# A nanobody against a Hymenobacter DUF3575 protein, mutation by mutation

We start with a nanobody that lays its CDR3 along a strand of its target, a DUF3575 domain-containing protein from an unclassified Hymenobacter, while CDR1 and CDR2 meet a nearby loop.

Here is the target: MKNFLLLCALAGWVRVASAQDAPRPNTQVVSVGAFGLAPNAGLQYEFRLTKHFSLGVQGARYFSSDYPGYQAALFGRYYFRPAAPAGFYAQGQLGAFWHDGQIRAEMPGYSGQSATRLKGPGFGLGLGYQLLLGQHLALNAGLGLKFYFIKNLGYCDCGYVGDWYTTGQPGSVLDGQLNIGYAF

And here is the starting binder: QVQLVESGGGLVQAGGSLRLSCTASGYISNFNRLAWYRQAPGKERELVAAINRFGITNYADSVKGRFTISRDNTKNTVSLQMDSLKPEDTAVYYCNAIYIDKGPGVIYIFWGQGTQVTVSS

Folding the sequences together gives this model.
């Protein structure tokens, strides 16, 4: 519900910006696209704090048939040239994940399976490039690493840095983003 | 399916040593965690030692410095070397394995039947 209202507000800003060709510095970027290597779709909002530094939030829905769910993060970017939010950047992020999964217990004389919500905190680091074309178009691509830790699986310490990098599974190490946005 | 088979239990005098072994049968070979648990009569099952795929270990405080866990991925085996045994180490020892399946989104938790370890004074 909140995401729908944000989309409506952003659509209104796009129309207003298109109707006025005013020369002003772009300090904000709203983006849609992929925010992970497994199939997903999400939103990103970035706000420039200084000529080098920005902060933002991102959220994505993962469509994996194995581990469907959501991820969200707060991020900070450092742009190596004093032209934020444009150019080559380094990014750090703190986030969380919520993915559905199954637990199956196997022991002599018993086998049982139950659904569970896999969730936990995480962090990430990355590099990317955000291209501003014209006054308003933003194109962004990045690669990185993210580390999410599964909490509370009973007898499992399975939240170690993962060897999973497909399908959006919890503990995936490889990260990427590819998105298009509106700068204003 | 996957079965865990423990061996190496038995009767030993205090101060002695035993080596427990657990072999997993089936097609799963790269378990995310292998562990030993024990349960003494009238007590709850407790973790003794665990080892992950990277060889990082975790021990109960009561066994640190006396027990050593190791794994052999080529033989799909986890072992527990138990030295300086005490009568309070008397329990049924259970092999435990956890496997995270990348495909169907299932986390498997396997248990063995257990092996008796008895330490006499």
């Amino acid at each position: 519900m909140k995401n729908f209202l944000l989309l409506c507000a952003l659509a209104g800003w796009v129309r207003v910006a298109s109707a006025q060709d005013a020369p002003r510095p772009n300090t904000q970027v709203v983006s849609v696209g992929a925010f992970g290597l497994a199939p997903n779709a999400g939103l990103q909002y970035e706000f420039r704090l200084t000529k080098h530094f920005s902060l933002g939030v991102q959220g994505a829905r993962y469509f994996s048939s194995d581990y469907p769910g959501y991820q969200a993060a707060l991020f900070g970017r450092y742009y190596f040239r004093p032209a934020a939010p444009a150019g080559f950047y380094a990014q750090g992020q703190l986030g969380a994940f919520w993915h559905d999964g199954q637990i199956r217990a196997e022991m002599p004389g018993y086998s049982g399976q139950s659904a569970t919500r896999l969730k936990g905190p995480g962090f990430g680091l990355g590099l990317g490039y955000q291209l501003l074309l014209g006054q308003h178009l933003a194109l962004n691509a990045g690669l990185g690493l993210k580390f999410y830790f599964i909490k509370n699986l009973g007898y499992c310490d399975c939240g170690y840095v993962g060897d999973w990098y497909t399908t959006g599974q919890p503990g995936s190490v490889l990260d990427g983003q590819l998105n298009i946005g509106y700068a204003f | 399916q996957v079965q865990l088979v423990e061996s190496g239990g038995g009767l030993v005098q205090a101060g002695g040593s035993l080596r427990l072994s657990c072999t997993a049968s089936g097609y799963i070979s790269n378990f995310n965690r292998l562990a030993w648990y024990r349960q003494a009569p009238g007590k709850e099952r407790e973790l003794v030692a665990a080892i992950n795929r990277f060889g990082i270990t975790n021990y109960a405080d009561s066994v640190k410095g006396r027990f050593t866990i190791s794994r052999d991925n080529t033989k799909n085996t986890v072992s527990l070397q138990m030295d300086s045994l005490k009568p309070e180490d008397t329990a049924v020892y259970y092999c435990n394995a956890i496997y995270i399946d990348k495909g169907p989104g299932v986390i498997y938790i396997f248990w063995g039947q257990g092996t008796q370890v008895t330490v006499s004074s």

Binder residues G105, I107, I109 and W111 make backbone hydrogen bonds with target Q102, R104 and E106, much as neighbouring strands do in a sheet. At the loop, binder R33, I98 and I100 rest against the stretch from target Y155 to C158, and binder R53 forms a salt bridge with target D163.

Numbering runs sequentially along each chain, without an antibody scheme. Every structure and outcome here is computed, and nothing has been measured. We compare each mutant with the best design so far, which we call the template.

## I to M at position 100

The predicted consequence of I to M at position 100 is preserved binding. This CDR3 isoleucine rests on target C158, whereas the more flexible methionine only grazes it and its surroundings. The salt bridge to target D163 also disappears, at no evident cost. We keep the template.

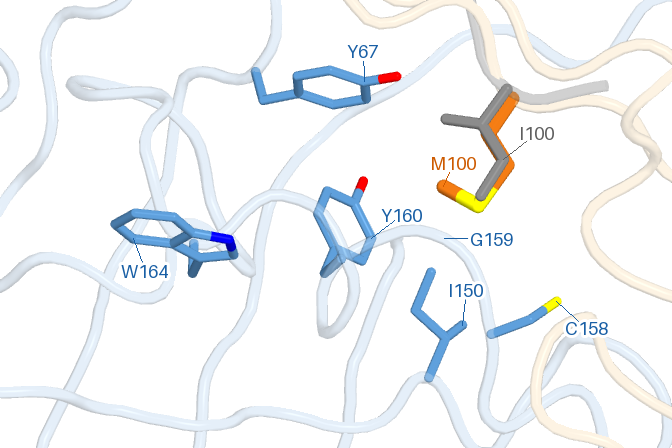
I to M at position 100, with the old side chain gray, the new one orange, and target residues including Y67, I150 and C158 blue. Dashes in these pictures mark polar contacts in a single prediction; the discussion ignores those that don't recur across predictions.

## I to L at position 109

With I to L at position 109, the complex is likely no different in strength from the template's. Leucine keeps this CDR3 position against target I103 and retains the backbone bonds to target R104 and E106. Either isomer seems to serve here, and isoleucine stays.

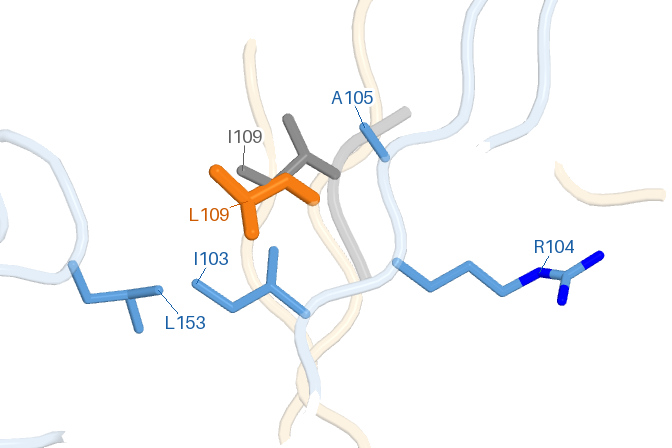
I to L at position 109, beside target I103, R104 and L153.

## R to Q at position 33, G to F at position 105, F to V at position 110

Now we assess R to Q at position 33, G to F at position 105 and F to V at position 110, and the mutant is predicted to outperform the template. In CDR1, glutamine keeps a hydrogen bond to the backbone of target Y155 and adds one to that of D157. In CDR3, phenylalanine reaches target Y67, H99, L118 and V161, a largely nonpolar surface that glycine cannot cover. The valine has less contact with target E106 than its predecessor.

This mutant alone cannot tell us how to divide the credit. All three mutations enter the template.

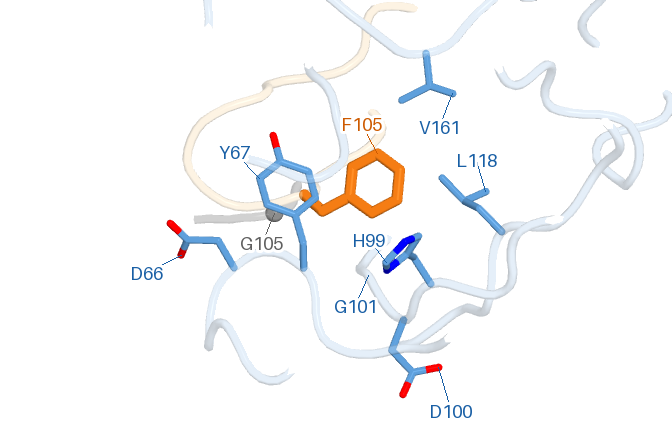
G to F at position 105, among target Y67, H99, L118 and V161.

## K to G at position 102

K to G at position 102 strengthens predicted binding. In the current template, this CDR3 lysine has a salt bridge to target D163 and a backbone bond to target Y67. Glycine gives up both and merely brushes target P170 and G171, so local contacts don't explain the gain. Its flexibility may let the binder settle differently, since binder Q33 and framework L47 now lie against target Y155. We carry the glycine forward.

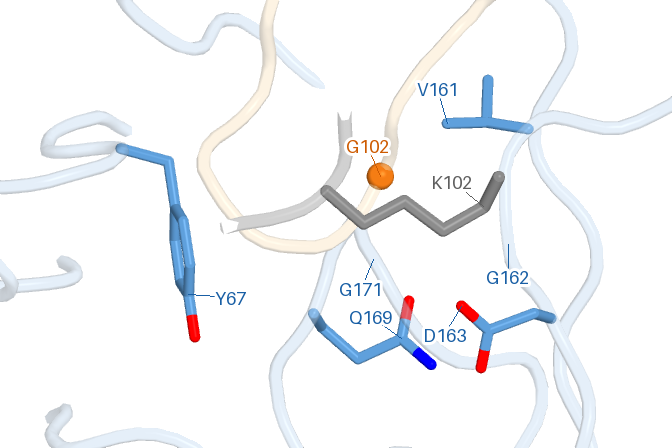
K to G at position 102, near target Y67, D163 and G171.

## G to P at position 103

The complex bearing G to P at position 103 is likely looser than the template's. This CDR3 glycine skims target D66, Y67 and G171, while proline finds no lasting partner. Binder R53 regains its salt bridge, but binder N52 and N58 lose hydrogen bonds to target D157 and Y155. Perhaps the stiffer turn shifts the whole binder. The template stands.

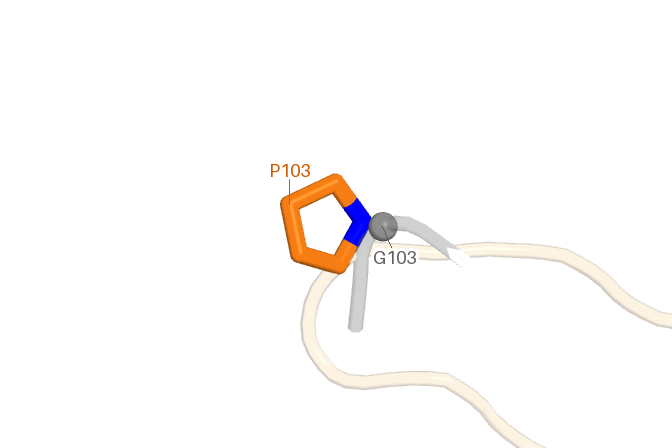
G to P at position 103, with the old binder laid onto the new pose and no target residue close enough to draw.

## I to F at position 107

We assess I to F at position 107, and the mutant is predicted to underperform the template by a wide margin. This residue sits midway along the paired CDR3 strand, against target L118 and L153. Phenylalanine keeps those contacts and the backbone bonds, and also reaches target I150 and C158. Yet binder Q33, L47 and N58 lose contacts with target Y155, suggesting that the ring crowds the loop. We keep isoleucine.

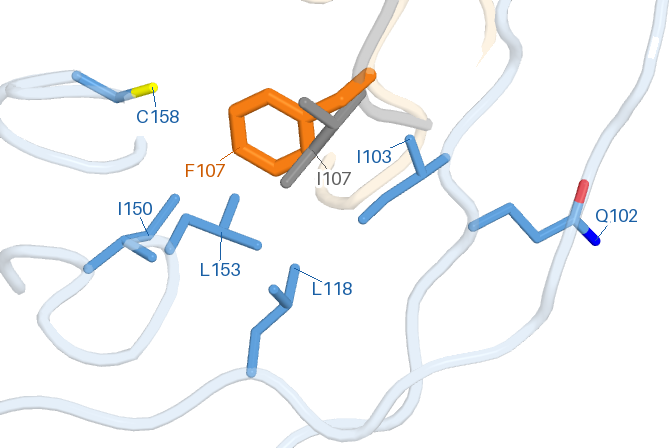
I to F at position 107, with target L118, I150, L153 and C158.

## P to D at position 104, I to A at position 109

The expected consequence of P to D at position 104 with I to A at position 109 is much weaker binding. Aspartate, like the proline it replaces, makes only glancing contact. Alanine lies against target A105 and M107, without isoleucine's packing on target I103 or its backbone bonds. The strand may need a larger side chain to hold it in place, though neither mutation is isolated. Neither is kept.

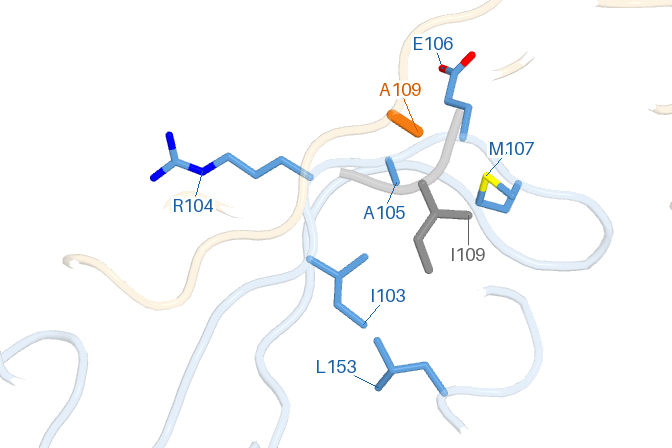
I to A at position 109, along target I103 through M107.

## F to L at position 105, V to I at position 106

With F to L at position 105 and V to I at position 106, the complex is likely as tight as before. Leucine covers less of the target but still meets its Y67, H99, G101 and L118, which may be enough. Isoleucine leans on target Q102 just as valine does. The template is unchanged.

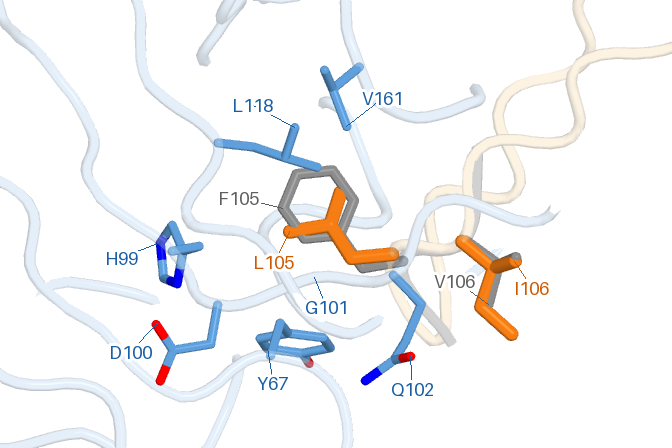
F to L at position 105 and V to I at position 106, near target Y67, H99, Q102 and L118.

## F to L at position 54, P to A at position 104, I to L at position 107

Taking F to L at position 54, P to A at position 104 and I to L at position 107 together, we get a binder predicted to underperform the template. In CDR2, position 54 loses its hold on target Y160. Alanine picks up target Y67, while binder L107 keeps its backbone bonds but trades target L118 and L153 for I103. Either loss of packing could matter, and we keep none of these mutations.

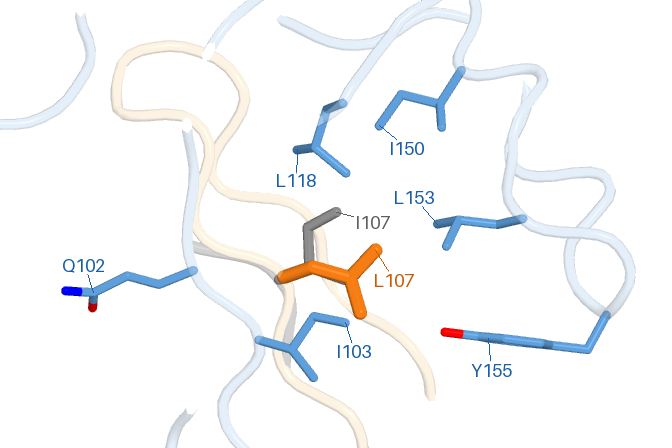
I to L at position 107, beside target I103, L118 and L153.

## I to L at position 100

I to L at position 100 weakens modelled binding. Isoleucine sits against target I150 and C158, whereas leucine only grazes target V161, and some binder contacts with target Y155 and D157 go too. Methionine also loosens the local packing, yet is tolerated in the starting design, so the cost may depend on side-chain shape or on the template. Isoleucine stays.

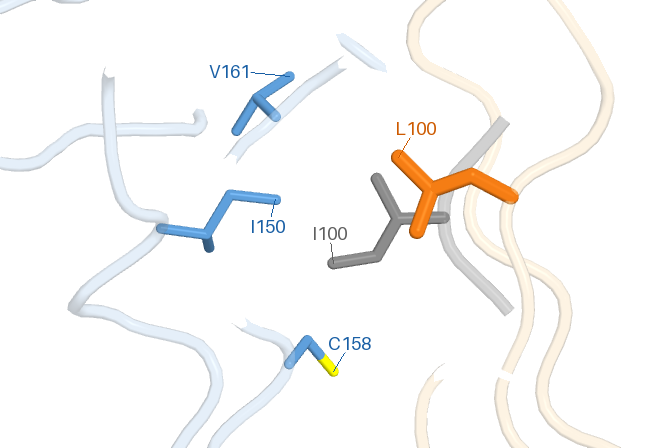
I to L at position 100, with target I150, C158 and V161.

## F to H at position 105, V to R at position 110

The complex bearing F to H at position 105 and V to R at position 110 is likely far looser than the template's. Histidine retains target Y67 and L118 but loses others, including F97, H99 and P170. Arginine adds a salt bridge to target E106, where valine simply packs. Plausibly, a polar ring on this greasy patch costs more than the charge pair returns, but we cannot separate the two mutations. Both are dropped.

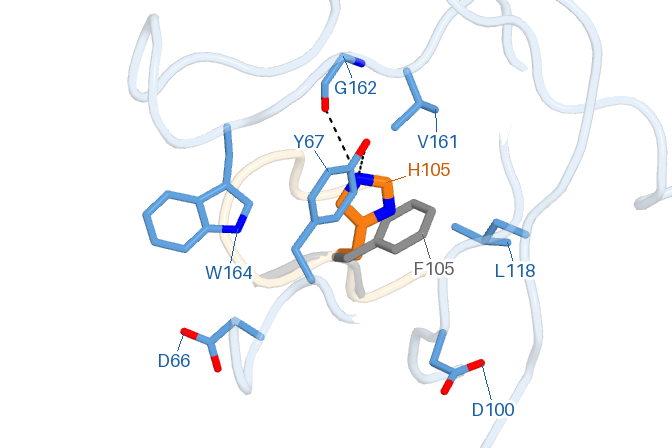
F to H at position 105, near target Y67, L118 and V161.

## Q to R at position 33

Assessed alone, Q to R at position 33 gives a binder expected to underperform the template. Glutamine lies on target Y155 and bonds to the backbone of target D157, while the restored arginine hardly engages either. This reversal isolates glutamine's value, and suggests that a shorter, neutral amide better fits the loop's backbone. We keep it.

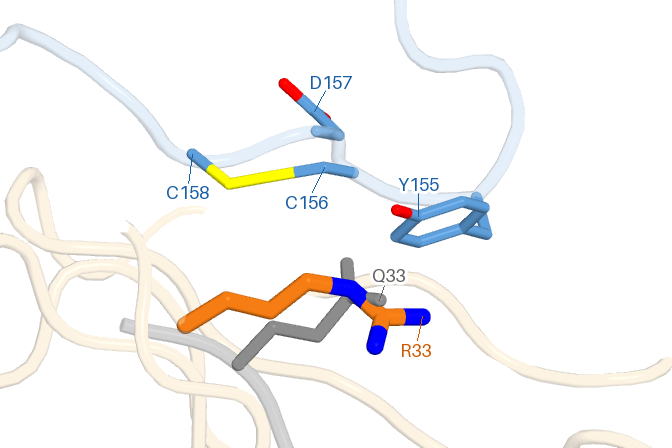
Q to R at position 33, beside target Y155 through C158.

## F to G at position 105

The computed consequence of F to G at position 105 is weakened binding. The backbone bond to target Q102 survives, but all the ring's packing around target Y67, H99 and L118 vanishes. So the side chain itself contributes, probably by burying nonpolar surface, and phenylalanine stays.

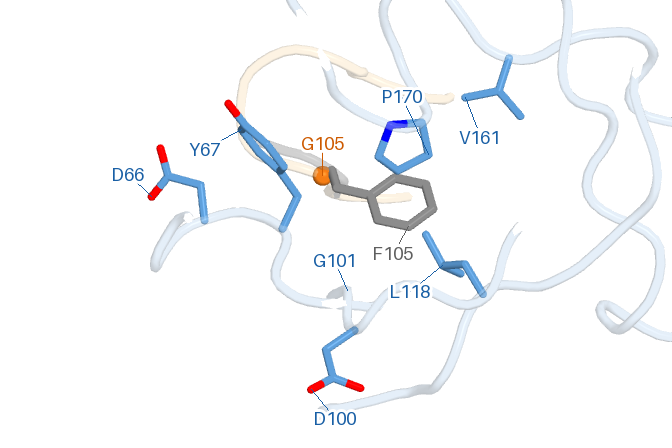
F to G at position 105, with target Y67, L118 and P170.

## G to P at position 103, P to R at position 104

With G to P at position 103 and P to R at position 104, the complex is likely tighter than the template's. Both old residues touch the target only lightly. The new proline settles against target D163 and T166, while binder R104 comes near the target's own R104, a meeting of like charges that doesn't explain a gain.

Remember that this proline alone is unfavorable, when it sits beside another proline. Moving the proline one place earlier may shape the turn differently from having two in a row. Arginine is not tested alone, so we credit the pair and take both into the template.

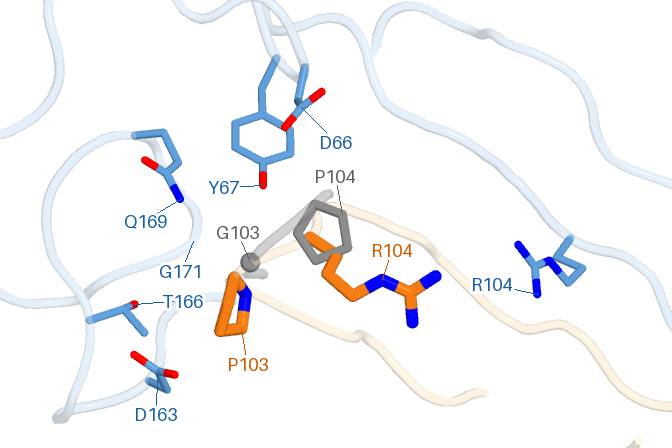
G to P at position 103 and P to R at position 104, with target R104, D163 and T166.

## N to T at position 52, F to M at position 54

We assess N to T at position 52 with F to M at position 54, and predicted binding falls below the template's. In CDR2, asparagine hydrogen-bonds to both backbone and side chain of target D157, whereas the shorter threonine only rests against it. Methionine loses phenylalanine's faint touch on target G159. The missing bonds are a plausible cause, though unproven, and the template stands.

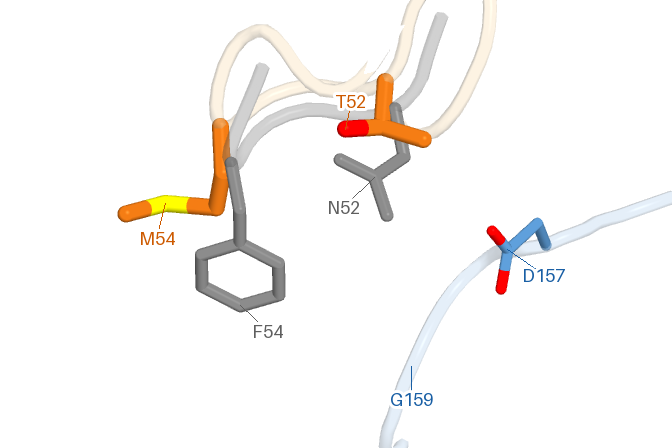
N to T at position 52 and F to M at position 54, near target D157 and G159.

## G to S at position 102, I to P at position 109

G to S at position 102 with I to P at position 109 greatly weakens predicted binding. The mutant cannot be placed reliably on the target, so we have no new contacts to read. Proline lacks the amide hydrogen used in strand pairing and may break the link to target R104 and E106, though serine could also restrict the turn. We keep neither.

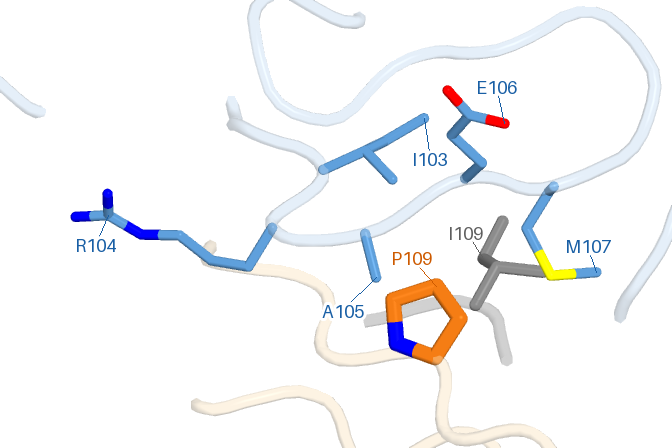
I to P at position 109, with target I103 through M107.

## N to T at position 52, I to L at position 109

The complex bearing N to T at position 52 and I to L at position 109 is likely much looser than the template's. Threonine again forfeits the bonds to target D157. Leucine keeps its backbone pairing but moves from target I103 to Y155, where binder Q33 and L47 lose their packing. A leucine tolerated in the starting design may be costly in this company, and both mutations are dropped.

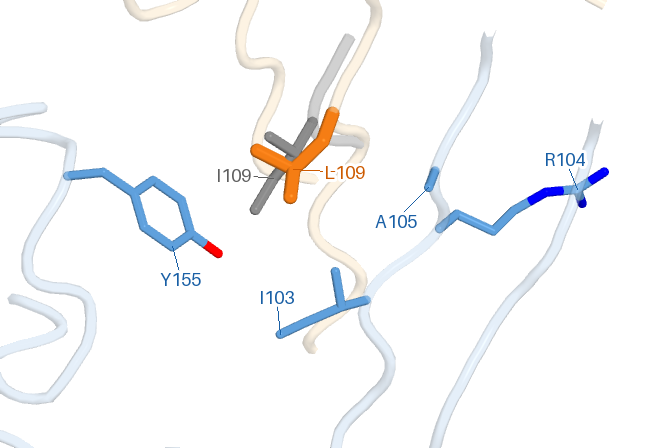
I to L at position 109, beside target I103, R104 and Y155.

## What this target wants

Our best design carries Q33, G102, P103, R104, F105 and V110, and is predicted to bind far better than the start, with a confidently modelled interface.

Here is its sequence: QVQLVESGGGLVQAGGSLRLSCTASGYISNFNQLAWYRQAPGKERELVAAINRFGITNYADSVKGRFTISRDNTKNTVSLQMDSLKPEDTAVYYCNAIYIDGPRFVIYIVWGQGTQVTVSS

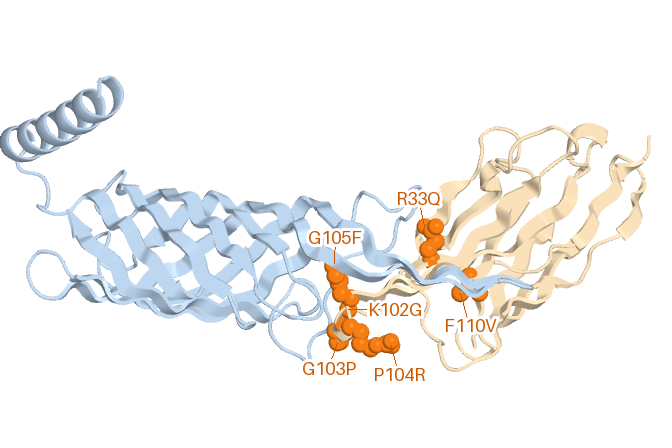
The whole final complex, with the target pale blue, the binder pale orange, and side chains that differ from the start as orange spheres.

The predictions favor a CDR3 that pairs with target Q102 to E106 through the backbone of binder positions 105, 107, 109 and 111. They favor isoleucine at 107 and 109, and a sizeable hydrophobic residue at 105, phenylalanine or perhaps leucine, over target Y67, H99 and L118.

At the target's Y155 to C158 loop, they favor the hydrogen-bonding amides of binder Q33, N52 and N58, with packing from binder L47 and I100. Lost contacts with target Y155 recur among the poorer mutants. In the binder's turn, they favor glycine at 102, followed by proline and arginine together.

On the binder, they argue against phenylalanine at 107, leucine at 100, arginine at 33, glycine at 105 and consecutive prolines at 103 and 104. Less certainly, because the evidence comes from combined mutations, they also argue against histidine at 105, threonine at 52, and alanine or proline at 109.